The target is a histidine kinase from Actinomycetes.

Target sequence: MSPRVLIADDESDIRALVEIAVRRAGAQVLDSLPDGTAALAAAGRDLPDLVVLDVGMPGLDGLQVCTALRADTRTADVPVLLLSAGASPADVERGLAAGADTYLLKPFRVSELADRIRELTGDPR

Starting nanobody, numbered sequentially along the chain: QLQLVESGGGLVQAGGSMRLSCAASRNFYNYSVGWHRQAPGKQRELVAKIVALRINYADSVKGRFTISRDNTKNTVYLQMNSLKVEDTAVYYCAAIKKSRGEDYWGQGTQVTVSS

All structures and changes in binding described here are computed predictions, not measurements.

## Trial 1: L53H and S99Y

The binder's Leu53, in CDR2, rests against target Leu120. Its Ser99, in CDR3, touches target Leu47 and hydrogen-bonds to Asp49. The L53H/S99Y variant is predicted to be a worse binder than the starting design, which is kept. It has no reliable pose, so contacts cannot show which mutation is responsible.

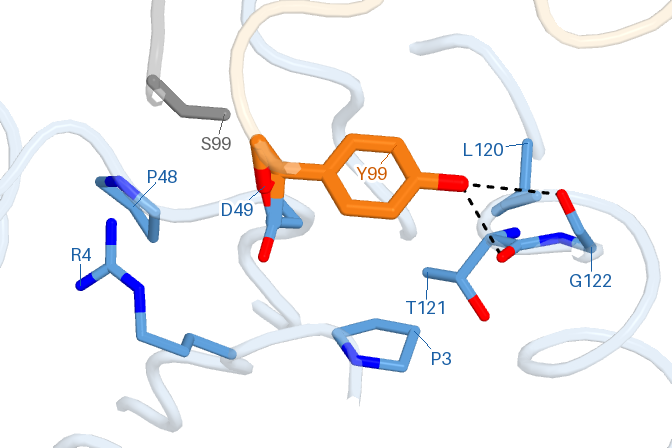
S99Y near target Arg4, Pro48 and Asp49, with the old side chain gray, the new one orange and target residues blue. The close-ups each come from a single predicted structure, whose polar contacts are dashed; the text counts only contacts that most of the models share.

## Trial 2: N30I and L53S

In CDR1, Asn30 lies against target Thr121 and hydrogen-bonds to its backbone, while binder Leu53 contacts target Leu120. Predicted outcome of N30I/L53S: the pair stabilizes the complex, and both mutations are carried forward.

Ile30 trades the hydrogen bond for packing against target Thr121 and Gly122, and Ser53 only grazes target Asp101. Binder Tyr29, Ala52 and Arg100 lose contacts with target Pro124, Pro79 and Ser2, respectively. A branched side chain may suit the surface at Thr121, but either mutation could account for the gain.

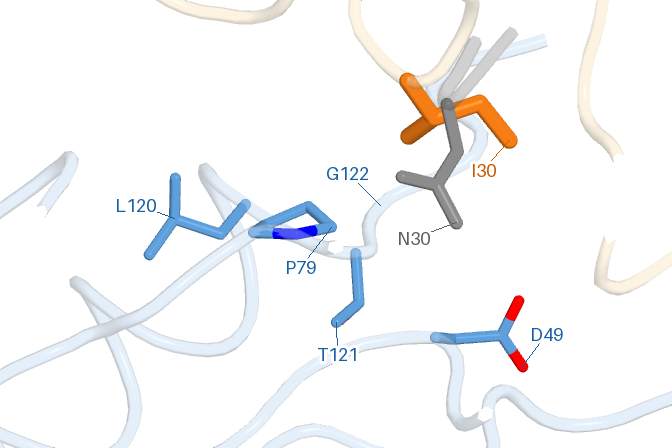
N30I near target Leu120, Thr121 and Gly122.

## Trial 3: I55T and D103E

Neither Ile55 in CDR2 nor Asp103 in CDR3 keeps a contact with the target. Against the best design so far, I55T/D103E is computed to be better, and both mutations are kept. The new residues make no lasting contact either, so the interface does not explain the gain.

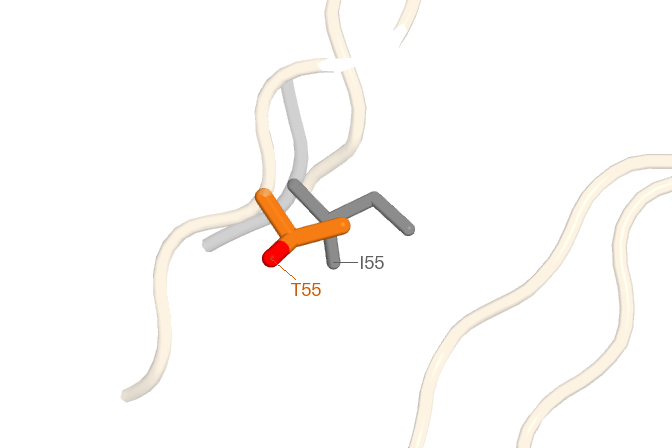
I55T, with no target residue close enough to draw.

## Trial 4: S32K and R54Y

Ser32 in CDR1 hydrogen-bonds to target Asp77. Arg54 in CDR2 forms a salt bridge with target Asp101 and lies against target Arg70, despite their like charges. The S32K/R54Y variant is expected to bind far less strongly and is dropped. Its placement is uncertain, but the mutations plausibly disrupt polar links to both aspartates.

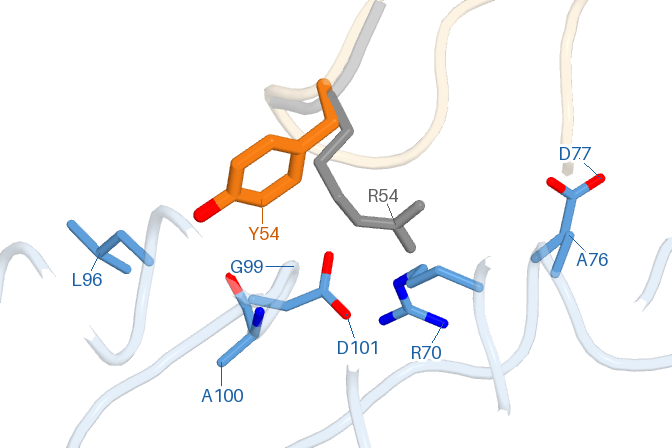
R54Y laid onto the earlier design's pose, near target Arg70, Gly99 and Asp101.

## Trial 5: V51Y and R100L

Val51 in CDR2 sits against target Asp77. Arg100 in CDR3 touches target Met1 and forms a salt bridge with Asp49. Status of V51Y/R100L: predicted affinity is greatly diminished, and neither mutation is kept. No dependable pose emerges. Leucine cannot form the salt bridge and tyrosine may crowd target Asp77, so either could contribute.

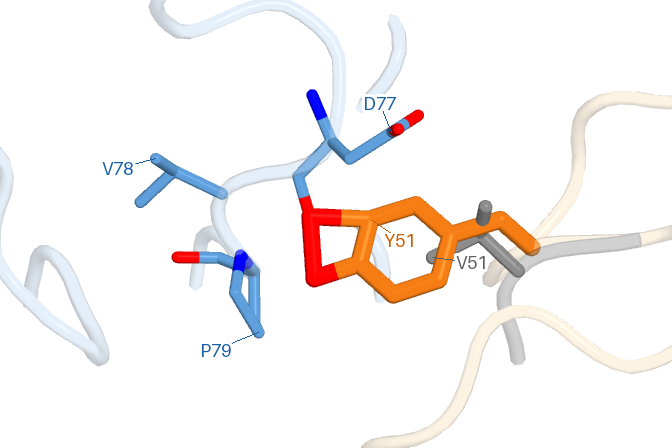
V51Y near target Asp77, Val78 and Pro79.

## Trial 6: S99K

Binder Ser99 nestles against target Leu47 and Asp49, hydrogen-bonding to the latter. For the S99K variant, modelled affinity declines sharply, so serine stays. The variant cannot be placed with confidence. Although lysine could in principle pair with an aspartate, its length probably fits poorly where a short hydroxyl side chain already reaches.

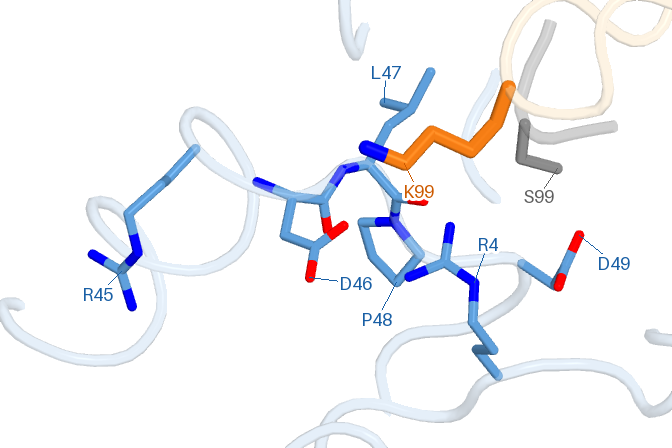
S99K laid onto the earlier design's pose, near target Arg4, Leu47 and Asp49.

## Trial 7: A52L

Ala52 in CDR2 makes only glancing contact with target Asp101. The A52L variant is predicted to be a far better binder than the best design so far and takes its place.

Leu52 reaches target Pro79, Asp101 and Leu120. The proline ring and the target's leucine offer a nonpolar surface that alanine's methyl group seems too short to cover. Burying this surface is the likely source of the gain.

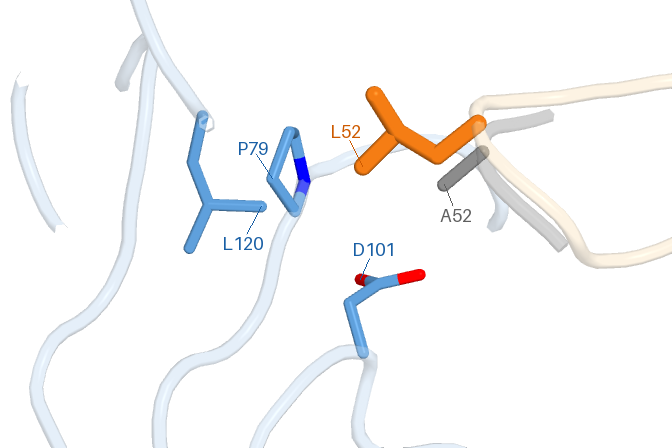
A52L among target Pro79, Asp101 and Leu120.

## Trial 8: S99Y

This mutation, now made alone, replaces the binder serine that touches target Leu47 and hydrogen-bonds to Asp49. Computed outcome of S99Y: it strongly destabilizes the complex and is discarded.

Tyr99 retains those contacts and adds target Met1, but neighboring binder Arg100 loses a hydrogen bond that it now makes to the backbone of target Thr121. Accommodating the ring may disturb CDR3 by more than the added contact repays.

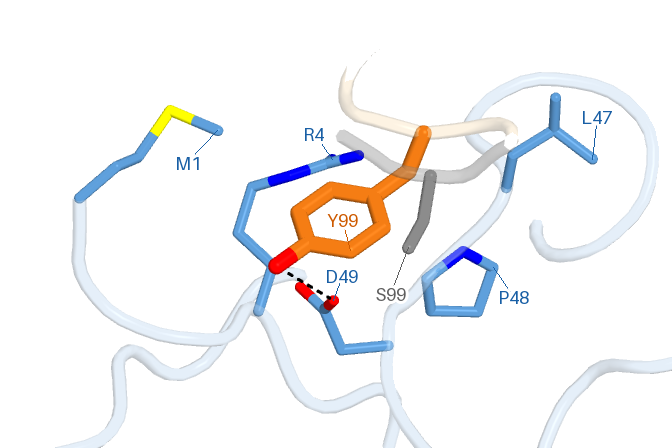
S99Y near target Met1, Leu47 and Asp49.

## Trial 9: I30N and K97R

Binder Ile30 covers target Thr121 and Gly122, while Lys97 in CDR3 just brushes target Asp49 and Pro79. Against the best design so far, I30N/K97R is predicted to be worse and is not kept.

Asn30 regains its hydrogen bond to the target's Thr121 backbone but leaves Gly122. Arg97 forms a salt bridge with target Asp49, and binder Arg100 loses its bond to target Thr121. The new polar contacts may not repay that loss and the cost of shedding water.

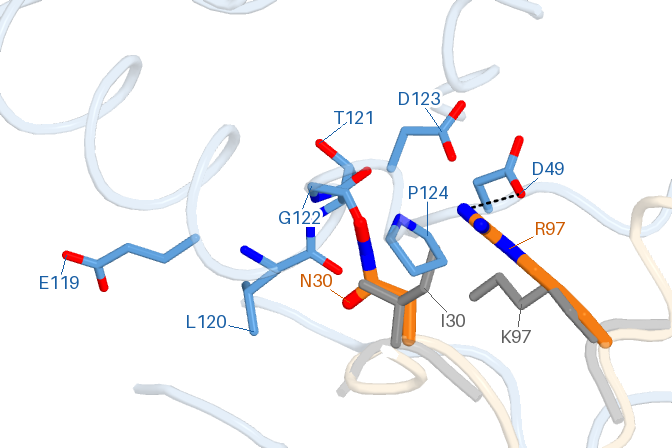
I30N and K97R near target Asp49, Thr121 and Gly122.

## Trial 10: L52R and S99G

Binder Leu52 contacts target Pro79, Asp101 and Leu120, and binder Ser99 engages target Leu47 and Asp49. The L52R/S99G variant is expected to bind much less strongly and is set aside.

Arg52 still reaches target Pro79 and Leu120, adding a hydrogen bond to the latter's backbone. Gly99 only skims target Arg4 and Leu47. Binder Lys97 gains a salt bridge with target Asp49, while binder Arg100 loses its bond to target Thr121. A charge on the nonpolar patch, the missing serine hydroxyl, or both may be to blame.

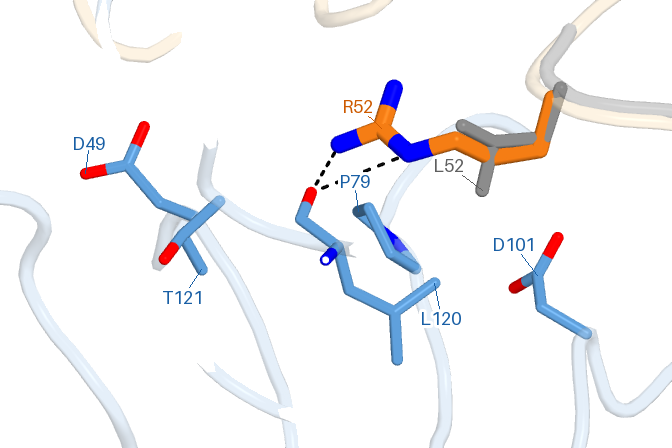
L52R near target Pro79, Asp101 and Leu120.

## Trial 11: R26P and R54F

Arg26 in CDR1 has no persistent target contact. Binder Arg54 lies along target Arg70 and Gly99 and pairs with Asp101. Status of R26P/R54F: computed affinity falls far below that of the best design so far, which stands. The pose is unresolved. Phenylalanine removes the charge that complements target Asp101, a plausible cause, although proline could also distort CDR1.

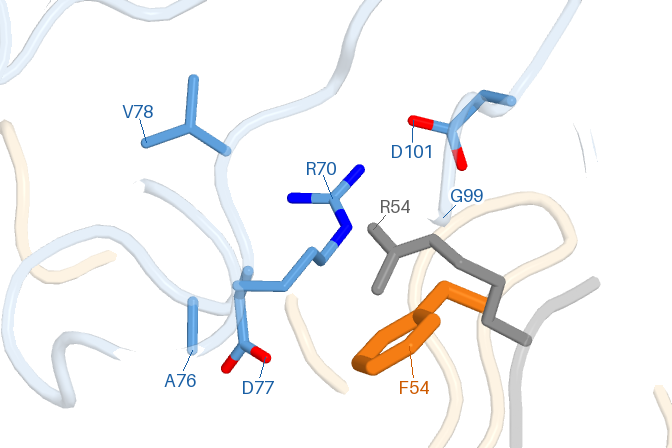
R54F near target Arg70, Gly99 and Asp101.

## Trial 12: V51Q

Binder Val51 presses against target Asp77. For the V51Q variant, predicted affinity declines, and valine is retained. Gln51 still touches that aspartate, but binder Ile30 loses contact with target Gly122. The longer side chain may alter how the binder sits.

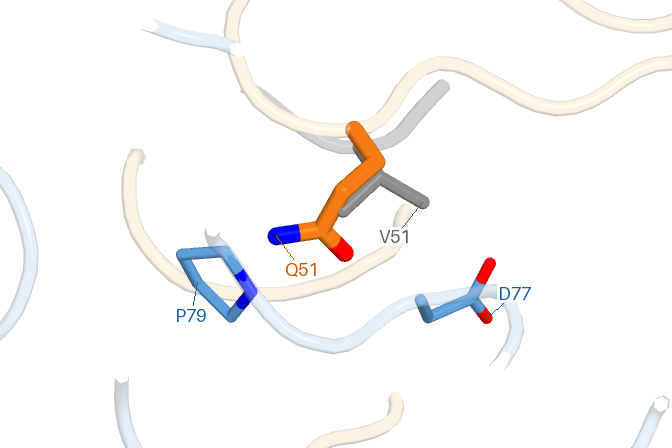
V51Q near target Asp77 and Pro79.

## Trial 13: V51R

Arginine replaces the same binder valine beside target Asp77. The V51R variant is modelled as a far worse binder than the best design so far and is dropped.

Arg51 hardly reaches target Asp77 and Pro79. Binder Arg54 also loses its packing against target Arg70 and Asp101, along with its salt bridge. Despite the opposite charge nearby, the new arginine seems too bulky to fit without disturbing CDR2.

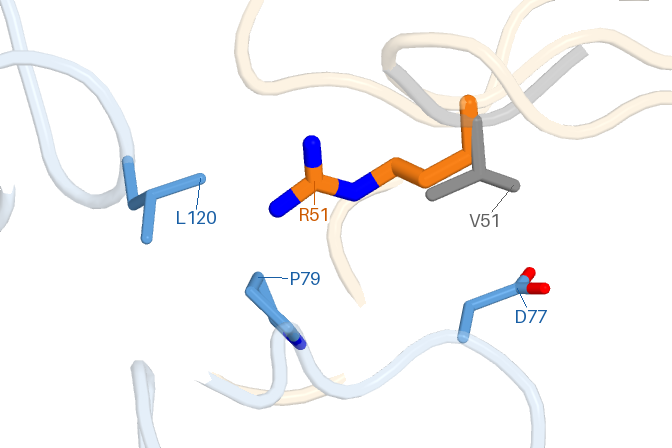
V51R near target Asp77, Pro79 and Leu120.

## Trial 14: V51L

This mutation adds a carbon to the nonpolar binder side chain touching target Asp77. Predicted outcome of V51L: it destabilizes the complex and is not carried forward. Leu51 keeps the same partner, so contacts alone do not explain the loss. Valine's compact shape, branched close to the backbone, may simply fit better.

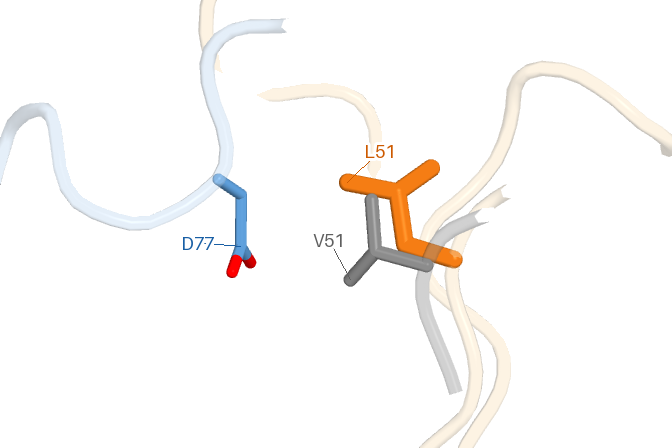
V51L beside target Asp77.

## Trial 15: K97L

Binder Lys97 is in marginal contact with target Asp49 and Pro79. Against the best design so far, K97L is computed to be about equivalent, and lysine stays. Leu97 has no lasting target contact, while binder Arg54 gains a hydrogen bond to the backbone of target Asp77. The charge at position 97 appears to contribute little.

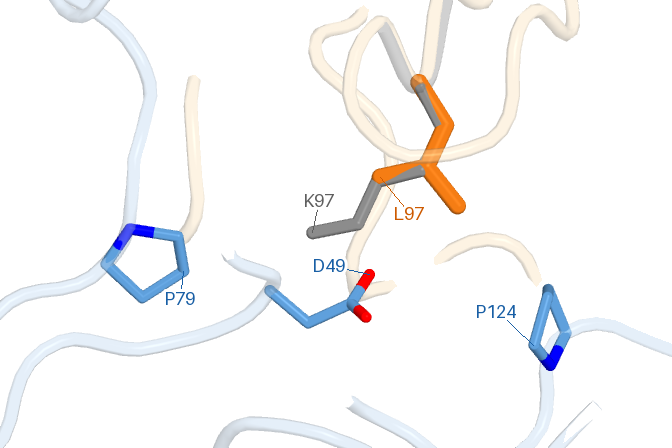
K97L near target Asp49, Pro79 and Pro124.

## Trial 16: K98M and R100G

In CDR3, Lys98 hydrogen-bonds to the backbone of target Thr73, and Arg100 links target Asp49 with the Thr121 backbone. The K98M/R100G variant is expected to bind far more weakly and is discarded.

Met98 settles against target Asp77 and Val78, Gly100 holds no contact, and the pose shifts. Binder Ile30 leaves target Gly122, and binder Ser32 loses its bond to target Asp77. Binder Arg54 stops packing against target Asp101 but bonds to the Asp77 backbone. Removing both polar anchors probably lets the binder slide.

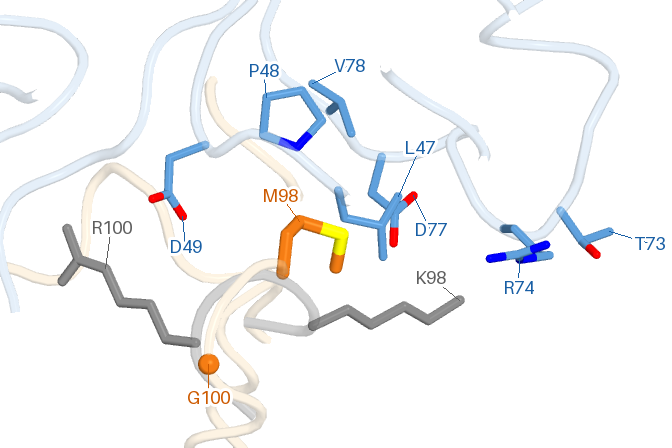
K98M and R100G near target Asp49, Thr73, Asp77 and Val78.

## Trial 17: V51K

Lysine takes the place of binder Val51, which contacts target Asp77. Status of V51K: predicted affinity is much diminished, and valine remains.

Lys51 touches target Asp77 and Pro79 without forming a salt bridge. Binder Lys97 gains one with target Asp49, but binder Arg54 and Ser99 lose packing against target Asp101 and Asp49, respectively. Binder Arg100 also loses its bond to target Thr121. Extra length here again seems to unsettle the wider interface.

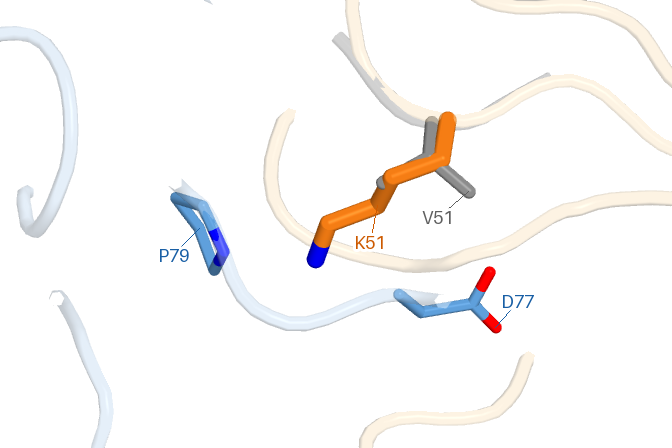
V51K near target Asp77 and Pro79.

## Trial 18: I30T and K97R

Binder Ile30 rests on target Thr121 and Gly122, and binder Lys97 lightly touches target Asp49 and Pro79. For the I30T/K97R variant, modelled affinity holds roughly steady, so the best design so far is unchanged.

Thr30 contacts only target Thr121, Arg97 has no stable partner, and binder Lys98 picks up target Leu47. This variant differs from that of trial 9 only at position 30, suggesting that threonine, branched like isoleucine, suits the site better than asparagine. Contact with target Gly122 seems dispensable.

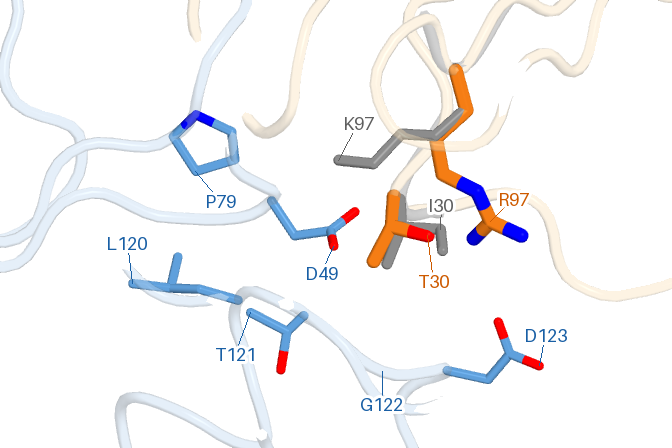
I30T and K97R near target Asp49, Pro79, Thr121 and Gly122.

## The best design

The overall best is the design from trial 7, carrying N30I, A52L, L53S, I55T and D103E. It is predicted to bind far better than the start, with a confidently modelled interface.

Final sequence: QLQLVESGGGLVQAGGSMRLSCAASRNFYIYSVGWHRQAPGKQRELVAKIVLSRTNYADSVKGRFTISRDNTKNTVYLQMNSLKVEDTAVYYCAAIKKSRGEEYWGQGTQVTVSS

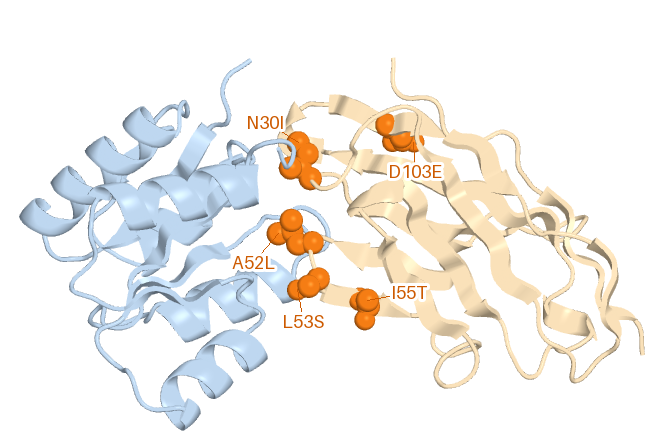
The whole final complex, with the target pale blue, the binder pale orange and side chains that differ from the start as orange spheres.

## What this target wants from a binder

The predictions favor a nonpolar side chain at binder position 52 that is large enough to cover target Pro79 and Leu120. Leucine there gives the only gain isolated to a single mutation. At position 30, they favor isoleucine or threonine against target Thr121.

Around this packing, the favored binder meets the target's aspartates with hydroxyls and positive charges. Its Ser32 and Lys49 engage target Asp77, its Arg54 pairs with target Asp101, and its Ser99 and Arg100 hold target Asp49. Binder Lys98 and Arg100 also bond to the target backbone at Thr73 and Thr121. The individual weight of most of these links is uncertain, since binder positions 32, 54, 98 and 100 change only in paired mutations and position 49 is never varied.

The predictions argue against enlarging binder Val51 or Ser99, even to bring a positive charge near an aspartate. They also disfavor the variants that remove binder Arg54 or Arg100, whereas position 97 tolerates change. An added contact is no guarantee of better predicted binding, especially when existing ones are lost with it.